# Reshaping a nanobody against a Pseudomonas PAAR motif protein

The surface this nanobody covers on its target, a PAAR motif family protein from Pseudomonas, is built from short strands, neighboring loops and a small helical turn. The strands display mostly hydrophobic side chains, while the turn and the loop after it are rich in glutamine. All structures and binding effects described here come from computation, and none has been measured.

Target sequence: MTRNDQPAKPEAIYRLATQGSRTRKGGVIRQASAPLTIMLDDGQIVRVAQTGDDAEYPDGSRAHIISGAGTQGQLQEQAVALVGSALSNGDEIIDTPQNTALISKRQGVPMADDFLTSVG

Starting nanobody (VHH, 126 residues): QVQLQESGGGLVQAGGSLRLSCAASERTSSIFYMGWFRQGPGKEREFAAAIITRIDITYYADSVKGRFTISRDNDKNTVYLQMNSLKPDDTAVYYCAASKNTGDVQLNNEKEYDYWGQGTQVTVSS

Predicted complex (target, then binder):
């Protein structure tokens, strides 16, 4: 019989996107602008990405991040970007070089209505 | 001035669990972020976990990720560190720290934290 003192299970986990995050169509966030930095395991410091930051593509084109953590995740005027954030060209952030900074959705606590909303 | 009071430390066998609490003298919503740092015997103080209290962003040192969970209870002005699967290397004095700064921050840098508790001892026996 499983004891009832197990840690609360998260409903969902959302990892923060940073400089170095990658998109489904091969874009990379080269320059990120959120007022928050993270140290990676190798000592490298990377900046958290936010809405308005660009993904750069091998063909030289760019698209900007258009969704993120919404007003719930707004550090200054822009929302932090996440794995799952949409880009202006229909692309999506699918990976991030860090695995330690995240937003957890708790059971019974709704995310803000604008969380990961890309409808413009 | 924010005053921080840690509790919940103690002696535990390897594989066990402890929950640390850090009570703040101000509402946690008026504090921008809080964190836990630890100092093992003969070691430099190191980052363990942090939370941005206005929003649900958490950040963990790689050495504790998956085993430790930081959380907050704004009604009690308290931040918690749930520590599971404890190892002897987790033995340390654990310090709660806080900052009201809303500028550019690096959550794992102890120099970013202005307010510190007195620490609580965690000892993990093998």
């Amino acid at each position: 019989m499983t004891r009832n003192d197990q840690p609360a299970k998260p409903e969902a986990i959302y990892r923060l996107a940073t400089q170095g995050s990658r998109t489904r169509k091969g874009g990379v966030i080269r320059q990120a602008s959120a007022p928050l930095t993270i140290m990676l395991d190798d000592g490298q410091i990377v900046r958290v990405a936010q809405t308005g930051d660009d993904a750069e593509y091998p063909d030289g084109s760019r698209a900007h991040i258009i969704s993120g953590a919404g007003t719930q995740g707004q550090l200054q005027e822009q929302a932090v970007a996440l794995v799952g954030s949409a880009l202006s060209n229909g692309d999506e952030i699918i990976d991030t070089p860090q695995n330690t900074a995240l937003i957890s959705k708790r059971q019974g606590v709704p995310m803000a209505d604008d969380f990961l909303t890309s409808v413009g | 001035q924010v005053q921080l009071q840690e509790s919940g430390g103690g002696l535990v066998q390897a594989g066990g669990s402890l929950r640390l609490s850090c009570a703040a003298s101000e509402r946690t919503s008026s504090i921008f972020y809080m964190g836990w740092f630890r100092q093992g015997p003969g070691k430099e103080r190191e980052f363990a976990a942090a939370i941005i209290t206005r929003i649900d962003i958490t950040y963990y040192a790689d050495s504790v990720k998956g085993r430790f969970t930081i959380s907050r209870d704004n009604d009690k002005n308290t931040v918690y560190l749930q520590m599971n699967s404890l190892k002897p290397d987790d033995t340390a004095v654990y310090y709660c720290a806080a900052s009201k700064n809303t500028g550019d921050v690096q959550l794992n840098n102890e120099k970013e934290y202005d307010y510190w508790g007195q620490g609580t001892q965690v000892t993990v026996s093998s």

Numbering runs sequentially along each chain and follows no antibody scheme. At the start, the binder's CDR2 and adjacent framework lie along target T100 to I103 and reach the turn at Q72 and G73, while CDR3 covers target P35 to T37. Each mutant is built from and compared with the working design, meaning the best one so far.

## I55V

Shortening I55 in CDR2 to valine is predicted to be helpful. Valine keeps the contacts with target Q72 and G73 and adds Q74. Binder I57 now also reaches G73, while binder D104 loses contact with target P35. Removing a carbon may let the loop settle closer to the helical turn. This mutant becomes the working design.

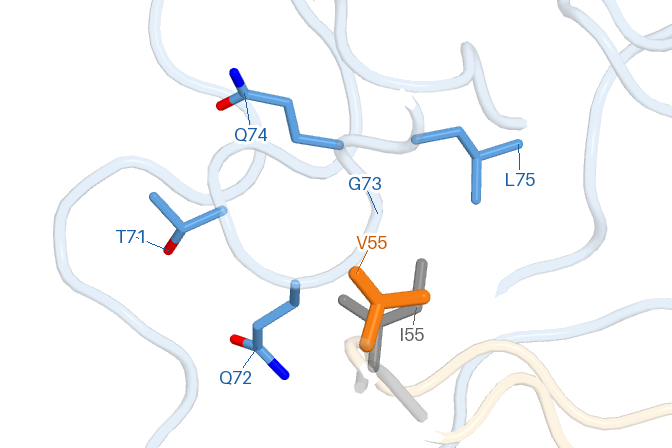
I55V beside target T71 to L75, with the old side chain in gray, the new one in orange and target residues in blue. Only one of the repeated predictions is pictured each time, with dashes for its possible hydrogen bonds; the text goes by what most predictions agree on, which may be fewer bonds.

## D56V

Next door in CDR2, D56V is predicted to be harmless but brings no gain, so D56 stays. Aspartate hydrogen-bonds to target Q72 through both backbone and side chain. Valine keeps the backbone bond and trades the side-chain bond for contact with target I103, apparently an even exchange.

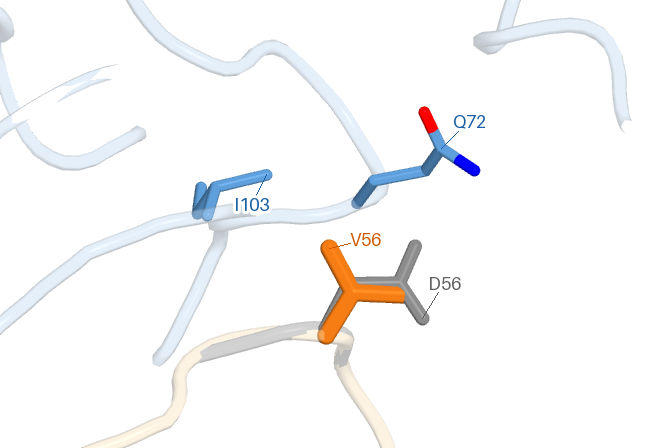
D56V with target Q72 and I103.

## I57K and N108W

Combining I57K in CDR2 with N108W in CDR3 gives a far poorer predicted binder, and neither change is kept. Binder I57 sits among target L16, G73, L75, V80 and I103, whereas N108 only grazes target M39. The mutant cannot be placed reliably on the target. Burying a charge in that greasy pocket is a plausible cause, but the tryptophan's share cannot be separated out.

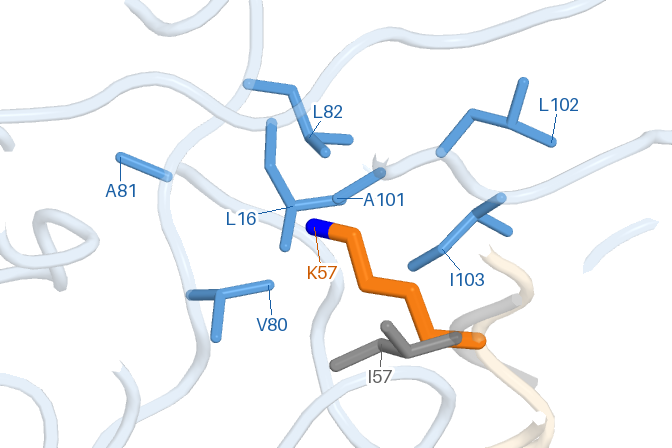
I57K laid onto the earlier design's pose, among target residues including L16, V80 and I103.

## V55L

With leucine at binder position 55, predicted affinity is lower, and valine stays. Leucine still meets target Q72 and G73 but touches L75 in place of Q74, and binder D56 loses its hydrogen bonds to Q72. The longer side chain may nudge the loop away from the turn.

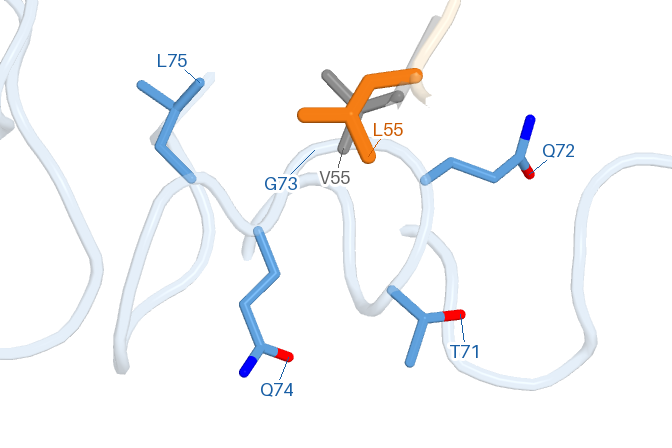
V55L against target T71 to L75.

## D104I

The CDR3 change D104I leaves predicted affinity about the same and is not adopted. Aspartate forms a salt bridge with target R47, while isoleucine merely brushes target P35, L36 and T37. The bridge seems to contribute little, as is common when water competes for the charges.

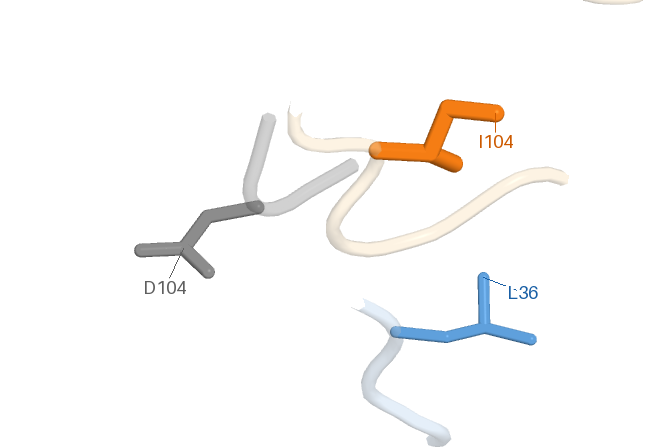
D104I near target L36, with the old binder laid onto the new pose.

## I57S

I57S is expected to reduce affinity sharply and is dropped. Isoleucine's contacts with the hydrophobic target pocket give way to a complex with no dependable arrangement. A small, polar serine probably cannot anchor CDR2 there. Because this change stands alone, it shows that binder position 57 is sensitive in itself.

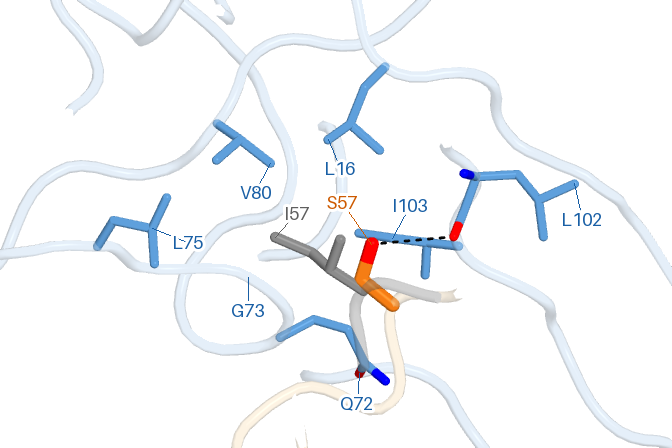
I57S amid target residues including L16, L75, V80 and I103.

## I57F

Phenylalanine at the same position also makes a much poorer predicted binder, so I57 remains. The ring touches target L16, L36 and A101, giving up G73, L75, V80 and I103, and binder D56 no longer hydrogen-bonds to target Q72. Hydrophobicity alone appears insufficient, since the ring seems to fit the pocket poorly.

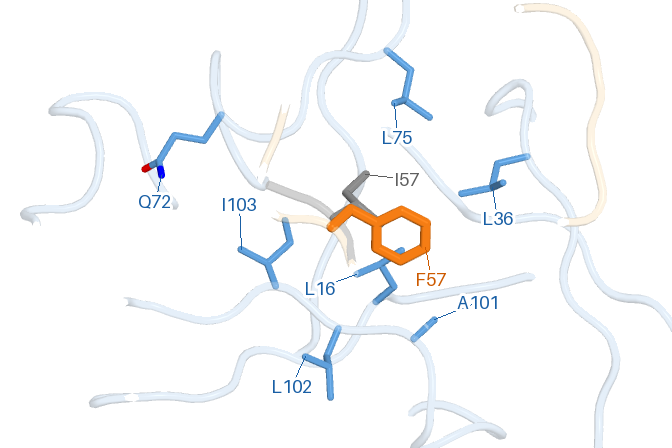
I57F with surrounding target residues, including L16, L36 and A101.

## T28I and T58I

Together, T28I in CDR1 and T58I in CDR2 are expected to enhance affinity, and both enter the working design. Binder position 28 has no persistent target contact before or after. At 58, the backbone pairing with target L102 survives, while threonine's side-chain hydrogen bond gives way to nonpolar contact with that leucine.

Nearby, binder I57 swaps target L16 for L36, and binder Y59 gains a hydrogen bond to the target T37 backbone. Isoleucine suits both a strand and a leucine neighbor, which makes T58I a tempting explanation, but this pair cannot show which change is responsible.

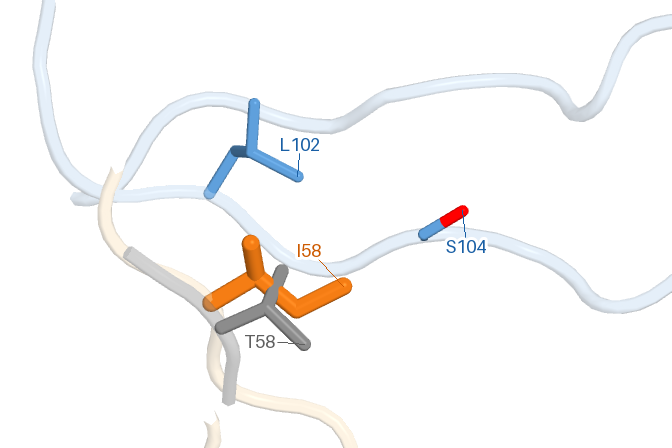
T58I beside target L102 and S104.

## V55F and D56W

Placing the aromatic pair V55F and D56W in CDR2 is predicted to be harmful, and both are discarded. Phenylalanine contacts target Q72, G73 and Q74. Tryptophan leans on target R106 and lacks aspartate's hydrogen bonds to Q72, while binder I52 loses target L36 and L75. The added bulk may displace the loop, though either change could be at fault.

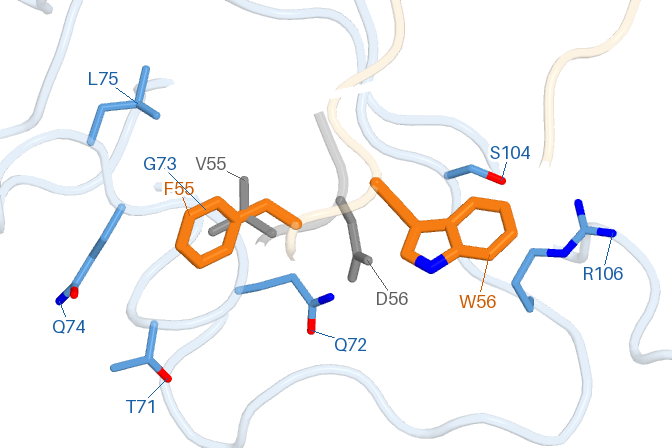
V55F and D56W with target T71 to L75, S104 and R106.

## L107F

L107F in CDR3 yields a poorer predicted binder and is set aside. Leucine only skims target L36, and phenylalanine makes fuller contact with it, but binder I57 loses target L75. The local gain may come at the expense of how CDR2 sits.

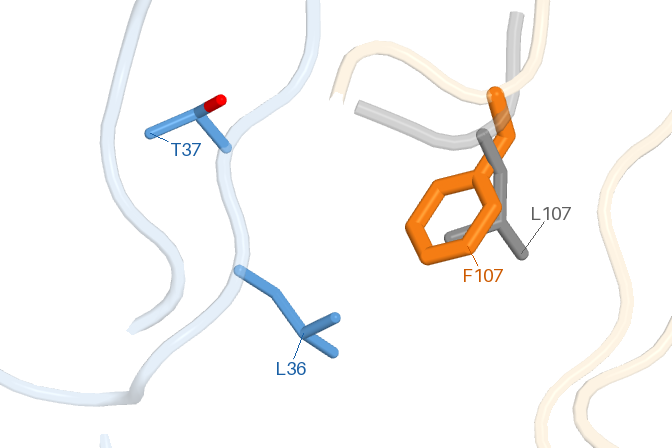
L107F next to target L36 and T37.

## V55I

Restoring the original isoleucine at binder position 55 makes predicted affinity far lower, so valine is retained. Both side chains touch target Q72 and G73, and the differences lie elsewhere. Despite some new contacts, binder D56 loses its backbone bond to Q72, and binder I52 loses target L36 and L75. This fits the idea that anything larger than valine crowds the turn.

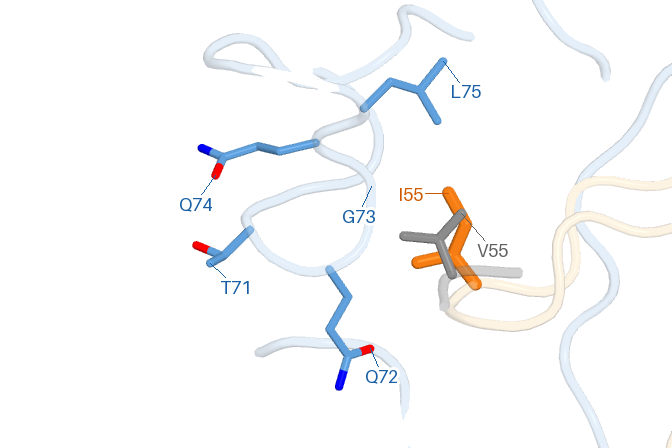
V55I alongside target T71 to L75.

## G103R

Predicted affinity is higher with G103R in CDR3, and the change is carried forward. Glycine hardly reaches target P35, and arginine has no stable partner on the target, so direct contacts do not explain the gain. Elsewhere, binder Y59 and V105 pick up target L36 as binder I52 releases it, and binder Q106 gains a hydrogen bond to target T37. Replacing a flexible glycine may favor a useful CDR3 shape.

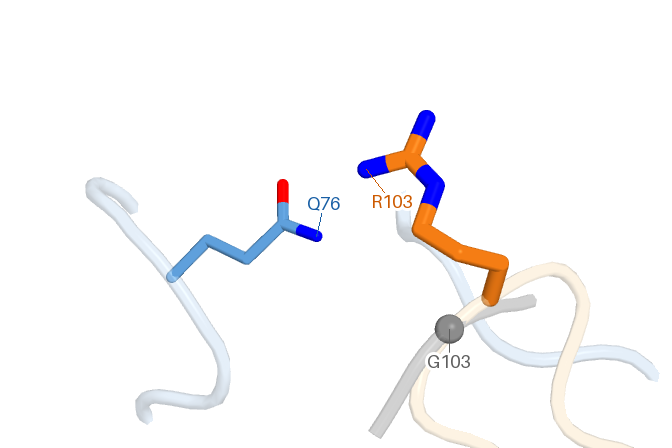
G103R shown with target Q76.

## V105I

V105I in CDR3 is predicted to be very harmful and is not kept. Valine rests against target L36 while its backbone hydrogen-bonds to P35 and T37. Isoleucine preserves all of this and adds packing against P35, although binder N109 loses target M39. Tight space is one possibility, but the contacts do not account for so large a penalty.

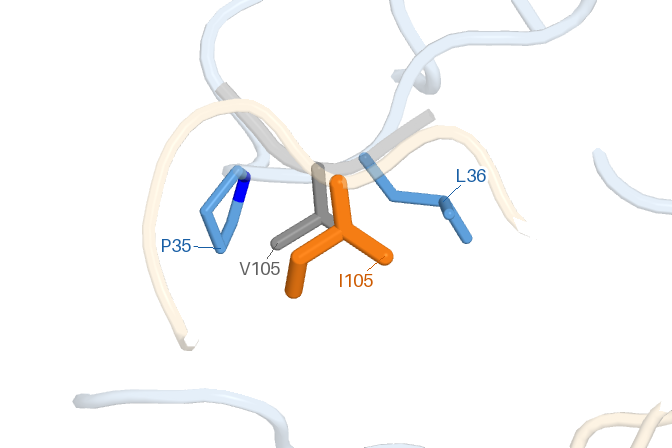
V105I at target P35 and L36.

## I58T and V105I

Pairing the CDR2 reversion I58T with V105I is expected to reduce affinity, so the working design stands. Threonine again hydrogen-bonds to the target L102 backbone in place of the nonpolar contact. Binder I105 adds packing against target P35 but keeps only part of its hydrogen bonding to T37, and binder I57 and Y59 both lose target L36.

The predicted penalty is milder than for V105I alone. The effect of position 58 may therefore depend on context, and this mutant does not establish that T58I caused the earlier gain.

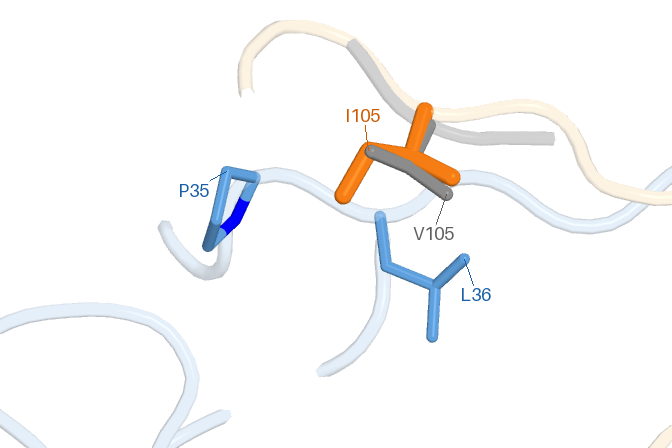
The V105I change of this pair, with target P35 and L36.

## N109S

N109S in CDR3 is predicted to be harmless, with no benefit that would displace asparagine. Asparagine lies against target M39, which the shorter serine scarcely reaches. This contact appears dispensable.

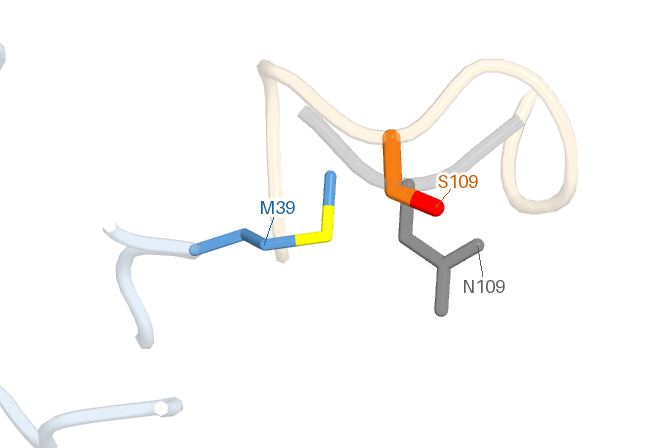
N109S beside target M39.

## I57L

Swapping binder I57 for its isomer leucine gives a far poorer predicted binder, which is dropped. Leucine keeps target L36, V80 and I103 and adds L16, but loses G73 and L75. Binder D56 also lets go of target Q72. Since the side chains match in size, the position of the branch probably matters.

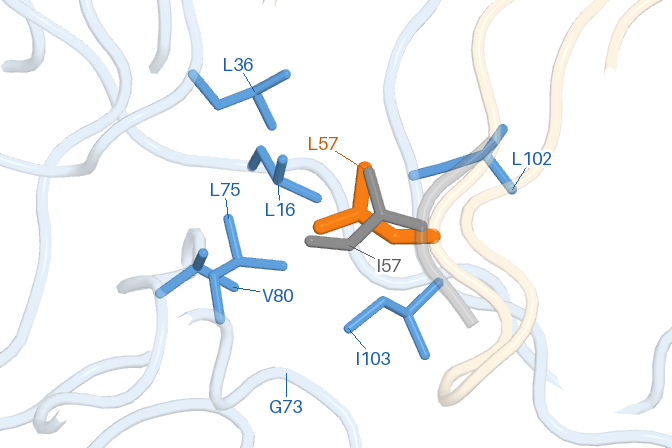
I57L among target residues including L16, L36, L75, V80 and I103.

## I57V

With I57V, predicted affinity is essentially unchanged, and isoleucine stays. Of the pocket contacts, valine retains only target I103, so a long contact list is evidently not the requirement. Valine and isoleucine are both hydrophobic and branched at the beta carbon, a combination that lysine, serine, phenylalanine and leucine lack. That shape may hold CDR2 in the extended form that pairs with the target.

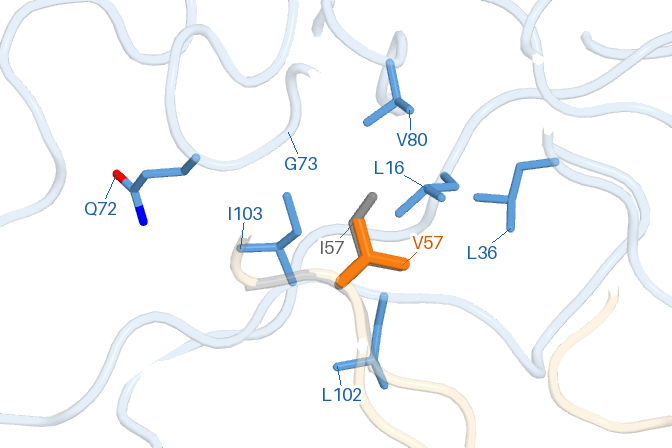
I57V with target residues including L36, V80 and I103.

## What this target wants from a binder

The best design overall carries T28I, I55V, T58I and G103R. It is a far better predicted binder than the starting nanobody, and its interface is modelled with confidence.

Final sequence: QVQLQESGGGLVQAGGSLRLSCAASERISSIFYMGWFRQGPGKEREFAAAIITRVDIIYYADSVKGRFTISRDNDKNTVYLQMNSLKPDDTAVYYCAASKNTRDVQLNNEKEYDYWGQGTQVTVSS

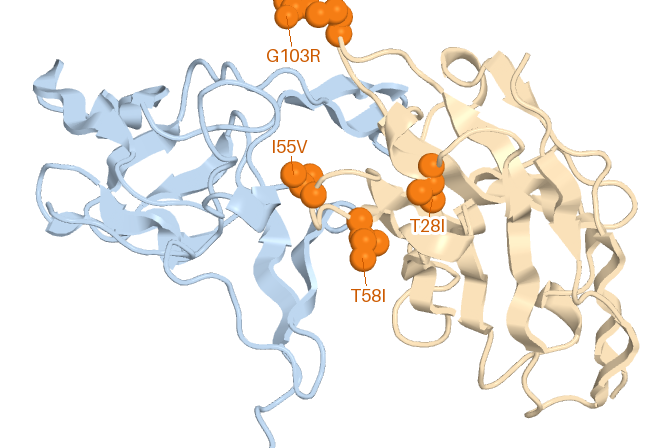
The whole final complex, with the target in pale blue, the binder in pale orange and the side chains that differ from the start as orange spheres.

The predictions favor backbone pairing supported by compact hydrophobic side chains. Binder D56 pairs with target Q72, binder I58 and Y60 with target L102 and T100, and binder V105 with target P35 and T37. Binder Y59, never varied, lies between these stretches, touching target L36, I38, T100 and A101.

On the binder, the preferred side chains are valine at 55, isoleucine or valine at 57, and valine over isoleucine at 105. Isoleucines at 28 and 58 are favored as a pair, and arginine is favored over glycine at 103, perhaps through loop shape. Positions 56, 104 and 109 tolerate valine, isoleucine and serine, respectively.

The predictions argue against extra bulk at 55, 105 and 107, and against polar, aromatic or differently branched residues at 57. They also favor preserving the backbone bond to target Q72, which is lost in several of the poorer predicted binders.